# Side-chain substitutions in a minibinder against the lectin domain of herpesvirus protein A7

Exposed backbone needs hydrogen-bond partners, while exposed aromatic rings need nonpolar cover of the right shape. This site on the C-type lectin domain of putative C-type lectin protein A7, from Alcelaphine herpesvirus 1, presented both to a 79-residue minibinder. All structures and binding effects described here were computed, not measured.

Target sequence: GQKACYYVPPKTYSFQNCFFACKNISKCFYLYTPQNITDPFFDHTLRDQDIWIGTFFKKLNAALSTIDNNFDYTAWDELSVYCAYLTRRSRSTVYFTDCTTSKLCLCG

Starting binder: MRVEGYFIDYKGNKFLIVIDEYIIAVVAVDSVEAAEVDFESSPAARRMYREVKHISEERNEEKEKLLERMLEKLGLELP

Predicted complex (target, then binder):
């Protein structure tokens, strides 16, 4: 569906804390991945601060084809998880970094 | 390289899981169309995300379990 509005809380948080901060605003809000990262909304929002969005990934040590269908994912706990953010430095690109740094939260 | 996508409504939250052989990406979105975001900092993830052509919306317990595990790794356990 079409996204009506975004909300960016005034404080910065880790990715995890952004996720919960957004959920605490409303049960319909979550840390959100925008469809259009070049939306002018972000010109104002990203002046001095980067912003977490609702995407992360995990890199596996071994190919999924070598792991059976009833996955025991504990074997991949050592892999880094990377979280997505937007930055003024490049408005056309989503970047990934360590999930523990503090950034604004894009709630929606 | 095969890239698979699964759209999952999990505990009232909408996620797209994008999977290739070495990467599992989780995207909190309100629709499949939101998955067209470009990612520069990981060329493999960027290509994977852009090249998902077949997204399953059918209930898939295996992929729900995978999503649950990914959320747990970040301490994002949903109520």
């Amino acid at each position: 569906g079409q996204k009506a509005c975004y909300y960016v809380p005034p404080k910065t948080y880790s990715f995890q804390n952004c996720f919960f901060a957004c959920k605490n605003i409303s049960k319909c809000f979550y840390l959100y991945t925008p469809q259009n990262i070049t939306d002018p909304f972000f010109d104002h929002t990203l002046r001095d601060q980067d912003i977490w969005i609702g995407t992360f990934f995990k890199k596996l040590n071994a190919a999924l084809s070598t792991i059976d269908n009833n996955f025991d994912y504990t074997a991949w706990d050592e892999l880094s998880v990377y979280c997505a953010y937007l930055t003024r430095r490049s408005r056309s690109t989503v970047y990934f970094t360590d999930c523990t740094t503090s950034k604004l939260c894009l709630c929606g | 390289m095969r890239v698979e996508g699964y759209f999952i409504d999990y505990k009232g939250n909408k996620f797209l899981i994008v999977i290739d052989e070495y990467i599992i990406a989780v995207v909190a979105v309100d629709s499949v169309e939101a998955a067209e975001v470009d990612f520069e900092s990981s060329p493999a993830a960027r290509r994977m995300y852009r090249e998902v052509k077949h997204i399953s919306e059918e209930r898939n317990e295996e992929k729900e379990k995978l999503l649950e595990r990914m959320l747990e790794k970040l301490g994002l356990e949903l109520p």

In the starting model, the binder's third strand paired with the backbone of target Gly54, Phe56 and Lys58, while its first and third helices covered nearby aromatic residues. Each mutant was built on and compared with the reference, meaning the best design up to that point. Substitutions always refer to the binder.

## Ala45Leu + Leu76Ile

Both positions lay in loops: Ala45 grazed target Phe57, and Leu76 rested against target Gln16, Phe19 and Phe20. The modelled interface improved, and this mutant became the reference. Leu45 reached target Phe57 and Phe96, while Ile76 exchanged target Phe20 for Phe15. Better aromatic coverage probably helped, though neither substitution was tested alone.

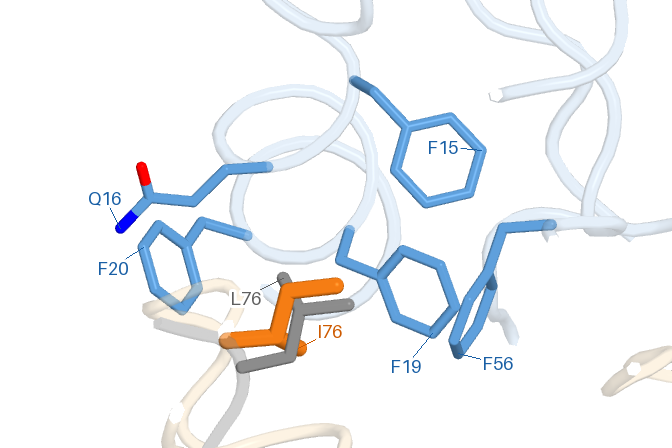
Leu76Ile near target Phe15, Gln16, Phe19 and Phe20, with the old side chain gray, the new one orange and target residues blue. Only one of the repeated predictions is pictured each time, with dashes for its possible hydrogen bonds; the description keeps to bonds found in a majority of the models.

## Arg69Tyr

Arg69, in the third helix, had no consistent target contact in the reference. Predicted affinity decreased sharply. The mutant could not be placed reliably on the target, so contacts offered no explanation.

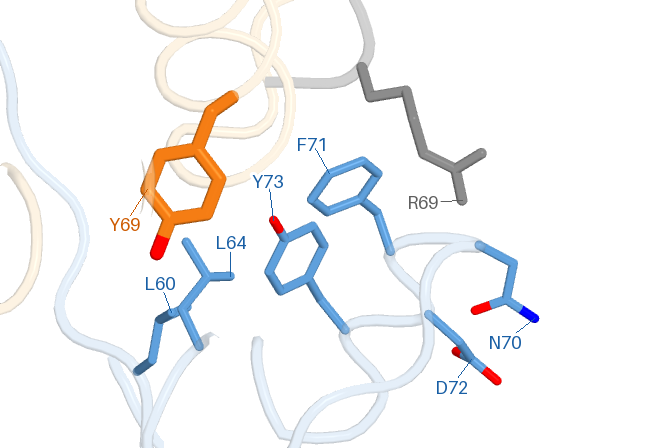
Arg69Tyr overlaid on the reference pose, near target Phe71 and Tyr73.

## Asn13Glu

Asn13, in the second strand, hydrogen-bonded to target Lys23. Computed binding went down steeply. Glutamate might have been expected to pair with lysine, but no dependable pose emerged to support that.

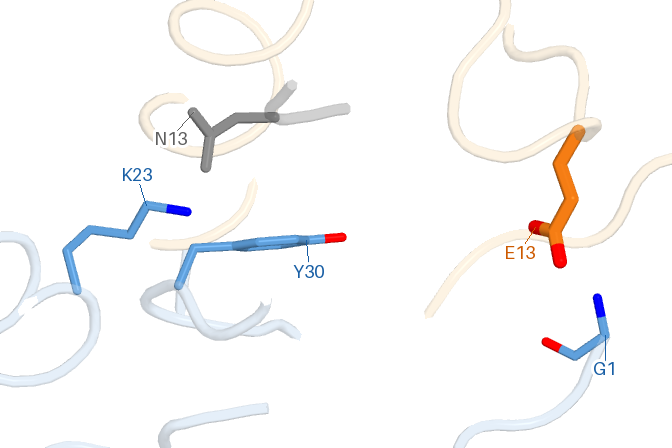
Asn13Glu overlaid on the reference pose, beside target Lys23 and Tyr30.

## Leu74Ser

Leu74, in the third helix, touched target Phe56 and Val81. The mutant scored above the reference and replaced it. Serine kept both contacts, and binder Ile76 now also reached target Phe56. The smaller residue may have let the following loop settle differently.

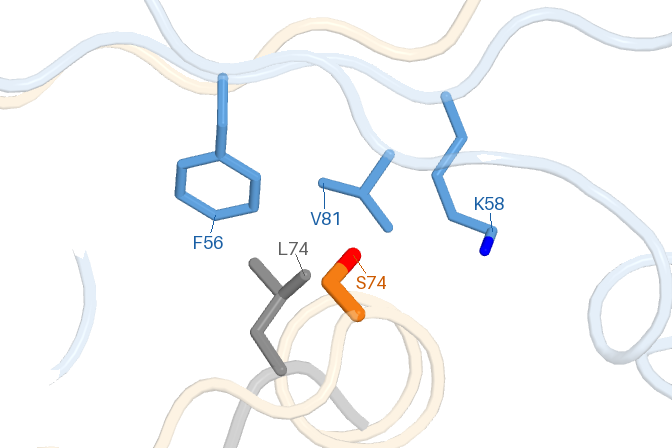
Leu74Ser with target Phe56, Lys58 and Val81.

## Ile23Arg

Ile23, in the pairing strand, lay against target Phe57. With arginine, the modelled interface deteriorated badly. The binding mode became uncertain, plausibly because a long, charged side chain fitted poorly beside that ring.

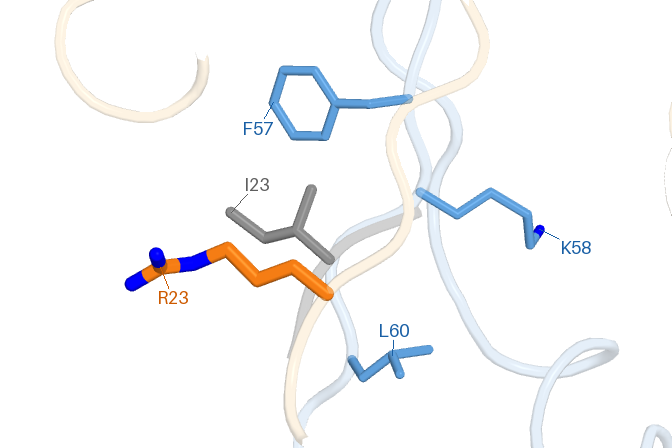
Ile23Arg overlaid on the reference pose, near target Phe57, Lys58 and Leu60.

## Ile23Trp

The same isoleucine on target Phe57 was next exchanged for tryptophan. This mutant scored far below the reference. Trp23 still touched the ring, but binder Asp38 lost its contacts with target Thr55. Taken with the arginine result, this suggested that the position needed a compact hydrophobic residue.

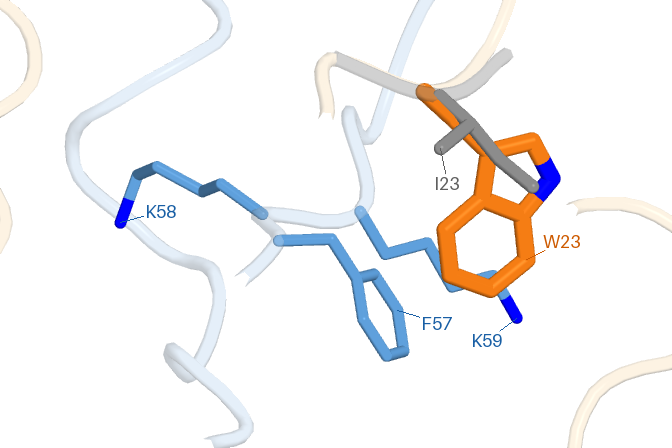
Ile23Trp with target Phe57, Lys58 and Lys59.

## Arg69Met + Ile76Tyr

In the current reference, Arg69 touched target Tyr73, and Ile76 sat among target Phe15, Phe19 and Phe56. Predicted affinity decreased greatly. Met69 found no stable partner, and Tyr76 retained only target Phe19. Tyrosine may have been too bulky, although either substitution could have been responsible.

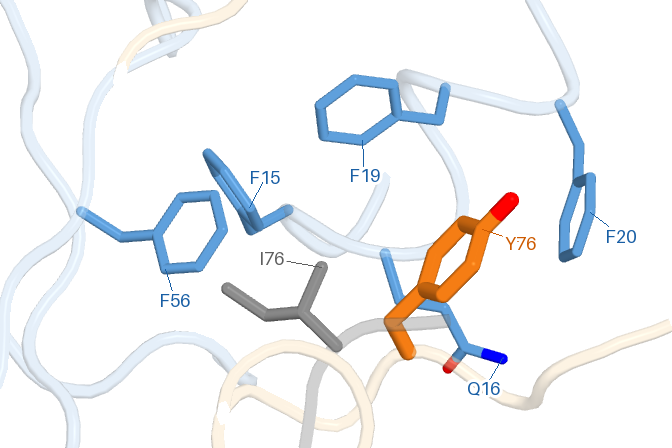
Ile76Tyr among target Phe15, Phe19, Phe20 and Phe56.

## Ile24Trp + Ala28Leu

Both residues made backbone hydrogen bonds from the pairing strand, with Ile24 also contacting target Trp76, and Ala28 target Tyr30 and Gly54. Computed binding went down. Trp24 kept the same partners, while Leu28 reached target Phe19 but lost the backbone pairing with target Thr33. The added bulk possibly displaced the strand's end.

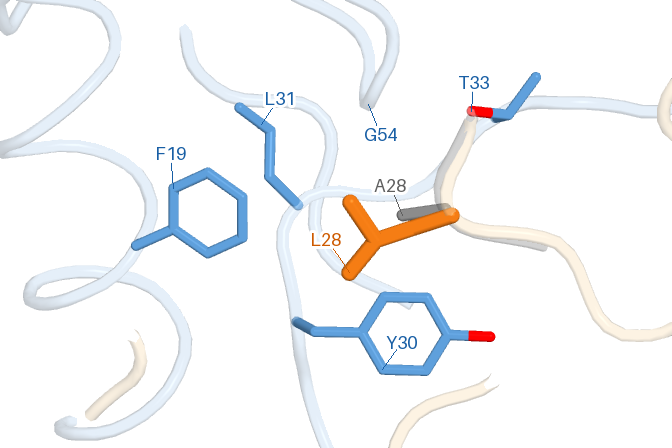
Ala28Leu with target Phe19, Tyr30, Thr33 and Gly54.

## Leu78Trp

Leu78, in the C-terminal tail, leaned on target Phe19. The modelled interface deteriorated markedly. Tryptophan kept that contact, but binder Ser74 left target Val81 and binder Glu77 lost its backbone hydrogen bond to target Gln16, suggesting that the large ring shifted the tail.

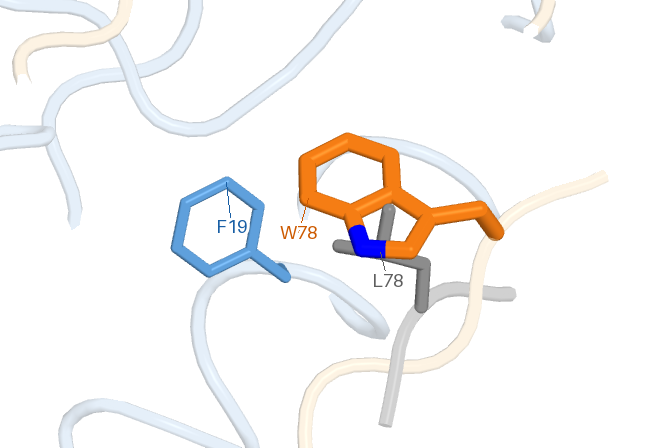
Leu78Trp beside target Phe19.

## Lys14Tyr

Lys14, in the second strand, only brushed target Tyr30. The tyrosine mutant scored far below the reference and gave no trustworthy pose. So marginal a contact did not explain the loss.

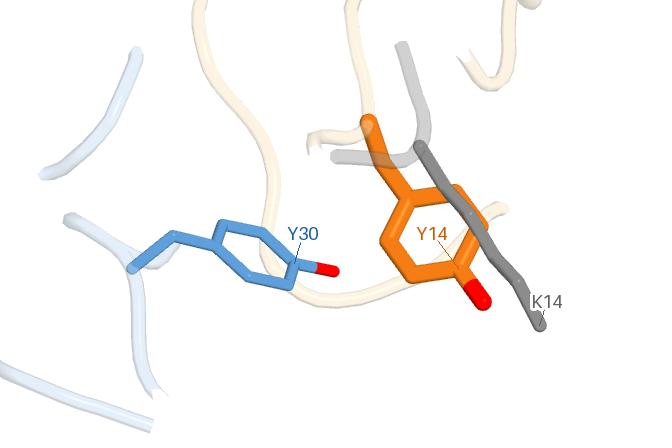
Lys14Tyr overlaid on the reference pose, beside target Tyr30.

## Asp20Phe + Leu78Arg

Loop residue Asp20 skimmed target Leu64, while Leu78 covered target Phe19. Computed binding went down heavily, and the complex could not be modelled with confidence. Placing a charge on target Phe19 or disturbing the binder's loop could each have contributed.

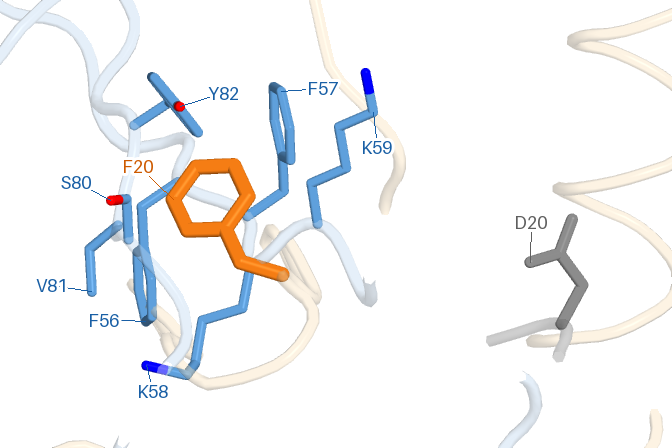
Asp20Phe overlaid on the reference pose, near target Lys58, Lys59 and Tyr82.

## Ser42Val

Ser42, just after the first helix, contacted target Phe96. Predicted affinity decreased. Valine added target Phe57, but binder Val27 lost its packing against target Thr55, and binder Asp38 its hydrogen bond to that residue. The local gain apparently cost more nearby.

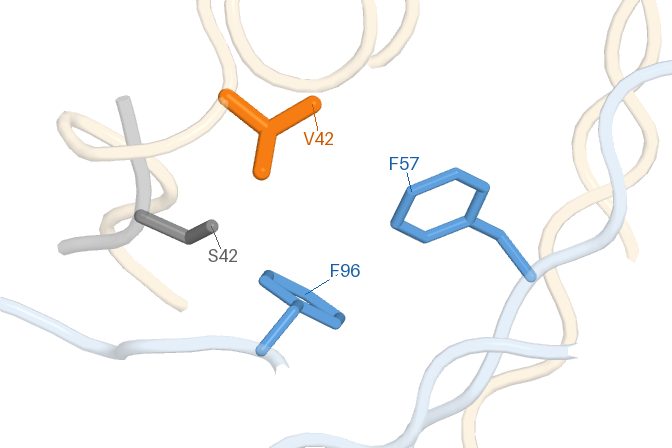
Ser42Val with target Phe57 and Phe96, the earlier binder overlaid on the mutant's pose.

## Asp38Ile

Asp38, in the first helix, touched target Thr33 and Thr55 and hydrogen-bonded to the latter. Predicted affinity increased greatly, making this mutant the reference. Isoleucine gave up the hydrogen bond but stayed against both threonines, and binder Arg2 and Glu4 gained contacts with target Phe71. Burying a carboxylate costs hydration, so a nonpolar side chain probably suited the threonines' methyl groups better.

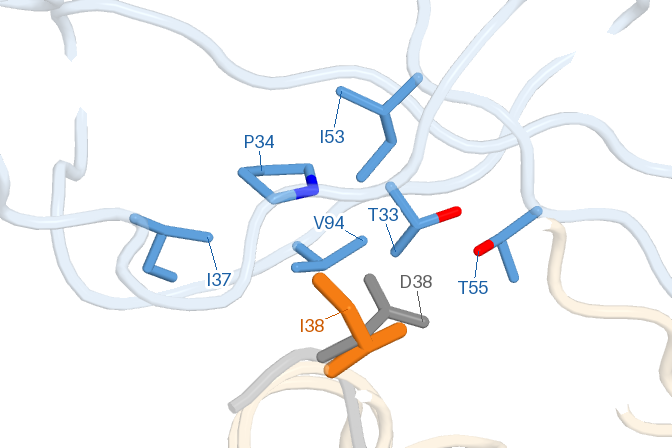
Asp38Ile with target Thr33, Ile37, Thr55 and Val94.

## Met70Tyr + Ile76Leu

Met70, in the third helix, spanned target Phe56, Phe57 and Lys58, while Ile76 touched target Phe15 and Phe56. The pair scored far below the reference. Leu76 kept both partners; Tyr70 gained target Trp76 and a hydrogen bond to the target Lys58 backbone, but left Phe57. Binder Arg69 also lost a salt bridge to target Asp77. The rigid ring may have pushed the helix aside, though its effect was not isolated.

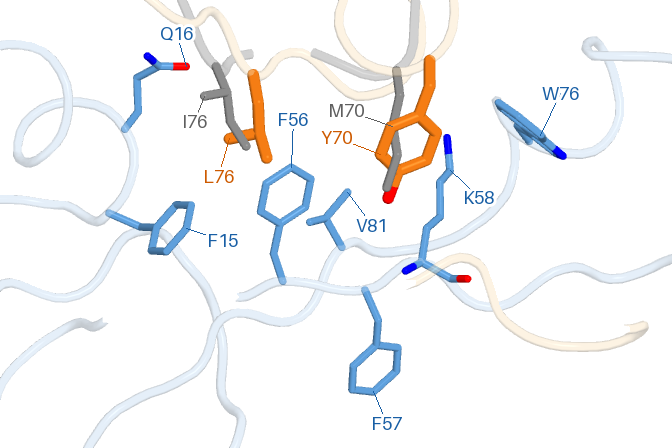
Met70Tyr + Ile76Leu with target Phe15, Phe56, Lys58 and Trp76.

## Glu4Pro + Lys73Asn

Glu4, in the first strand, touched target Phe71 and hydrogen-bonded to target Tyr73; binder Lys73, in the third helix, contacted target Asp77. The modelled interface deteriorated. Asn73 formed hydrogen bonds with target Lys58 and Trp76, but Pro4 scarcely reached target Phe71, and binder Arg2 lost hold of it. Proline lacks a backbone NH and may have distorted the strand.

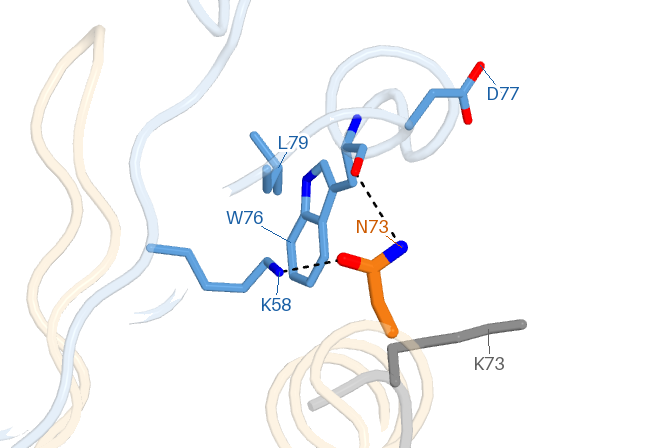
Lys73Asn with target Lys58, Trp76 and Asp77.

## Glu4Leu + Ala34Leu

Glu4 engaged target Phe71 and Tyr73, and Ala34, in the first helix, sat against target Gln35. A large decrease in predicted affinity followed, with no reliable pose. A lost hydrogen bond and crowding at the helix were both possible causes.

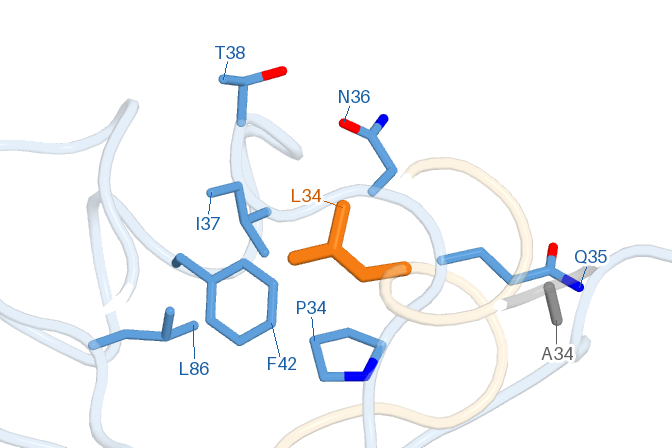
Ala34Leu overlaid on the reference pose, near target Pro34, Gln35 and Ile37.

## Asp20Glu

Asp20 now made only glancing contact with target Phe71 and Trp76. Computed binding went down. Glu20 grazed target Leu64 instead, while binder Arg2 and Glu4 came away from target Phe71. The extra methylene perhaps altered the loop and, indirectly, the neighboring sheet.

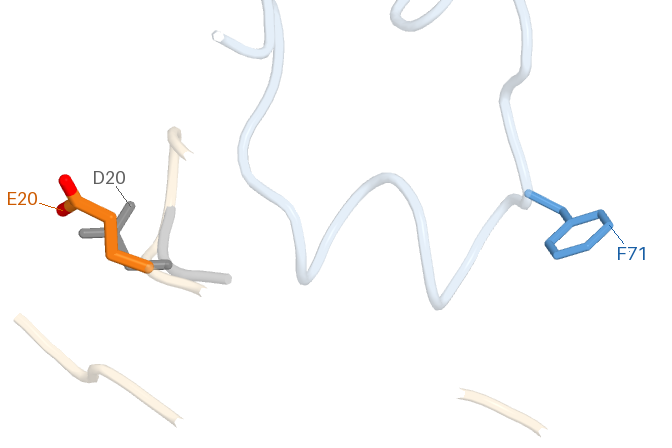
Asp20Glu beside target Phe71.

## Ala45Leu + Leu76Ile + Leu74Ser + Asp38Ile

The best design carried these four substitutions and scored far above the start.

Final binder: MRVEGYFIDYKGNKFLIVIDEYIIAVVAVDSVEAAEVIFESSPALRRMYREVKHISEERNEEKEKLLERMLEKSGIELP

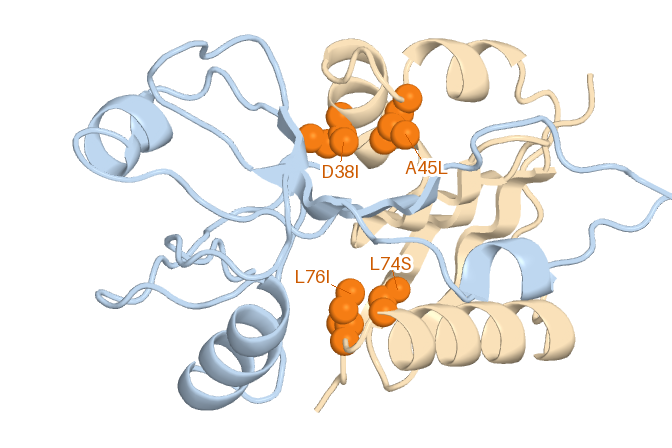
The final complex, with the target pale blue, the binder pale orange and side chains that differ from the start as orange spheres.

The predictions favored a binder whose third strand paired with the target backbone through residues 24, 26 and 28, with compact Ile23 against target Phe57. They strongly preferred isoleucine to aspartate at binder position 38, beside target Thr33 and Thr55. Medium-sized nonpolar side chains covered the target's rings: binder Leu45 on Phe57 and Phe96, binder Met70 on Phe56, binder Ile76 on Phe15 and Phe56, and binder Leu78 on Phe19. At binder position 74, small serine was preferred to leucine.

The predictions also favored keeping the binder's polar Asn13, Lys14, Asp20 and Arg69, even where their contacts looked minor. The main things to avoid were charge at nonpolar contacts and excess bulk. Although the target surface was rich in aromatics, every mutant that introduced an aromatic side chain scored below its reference.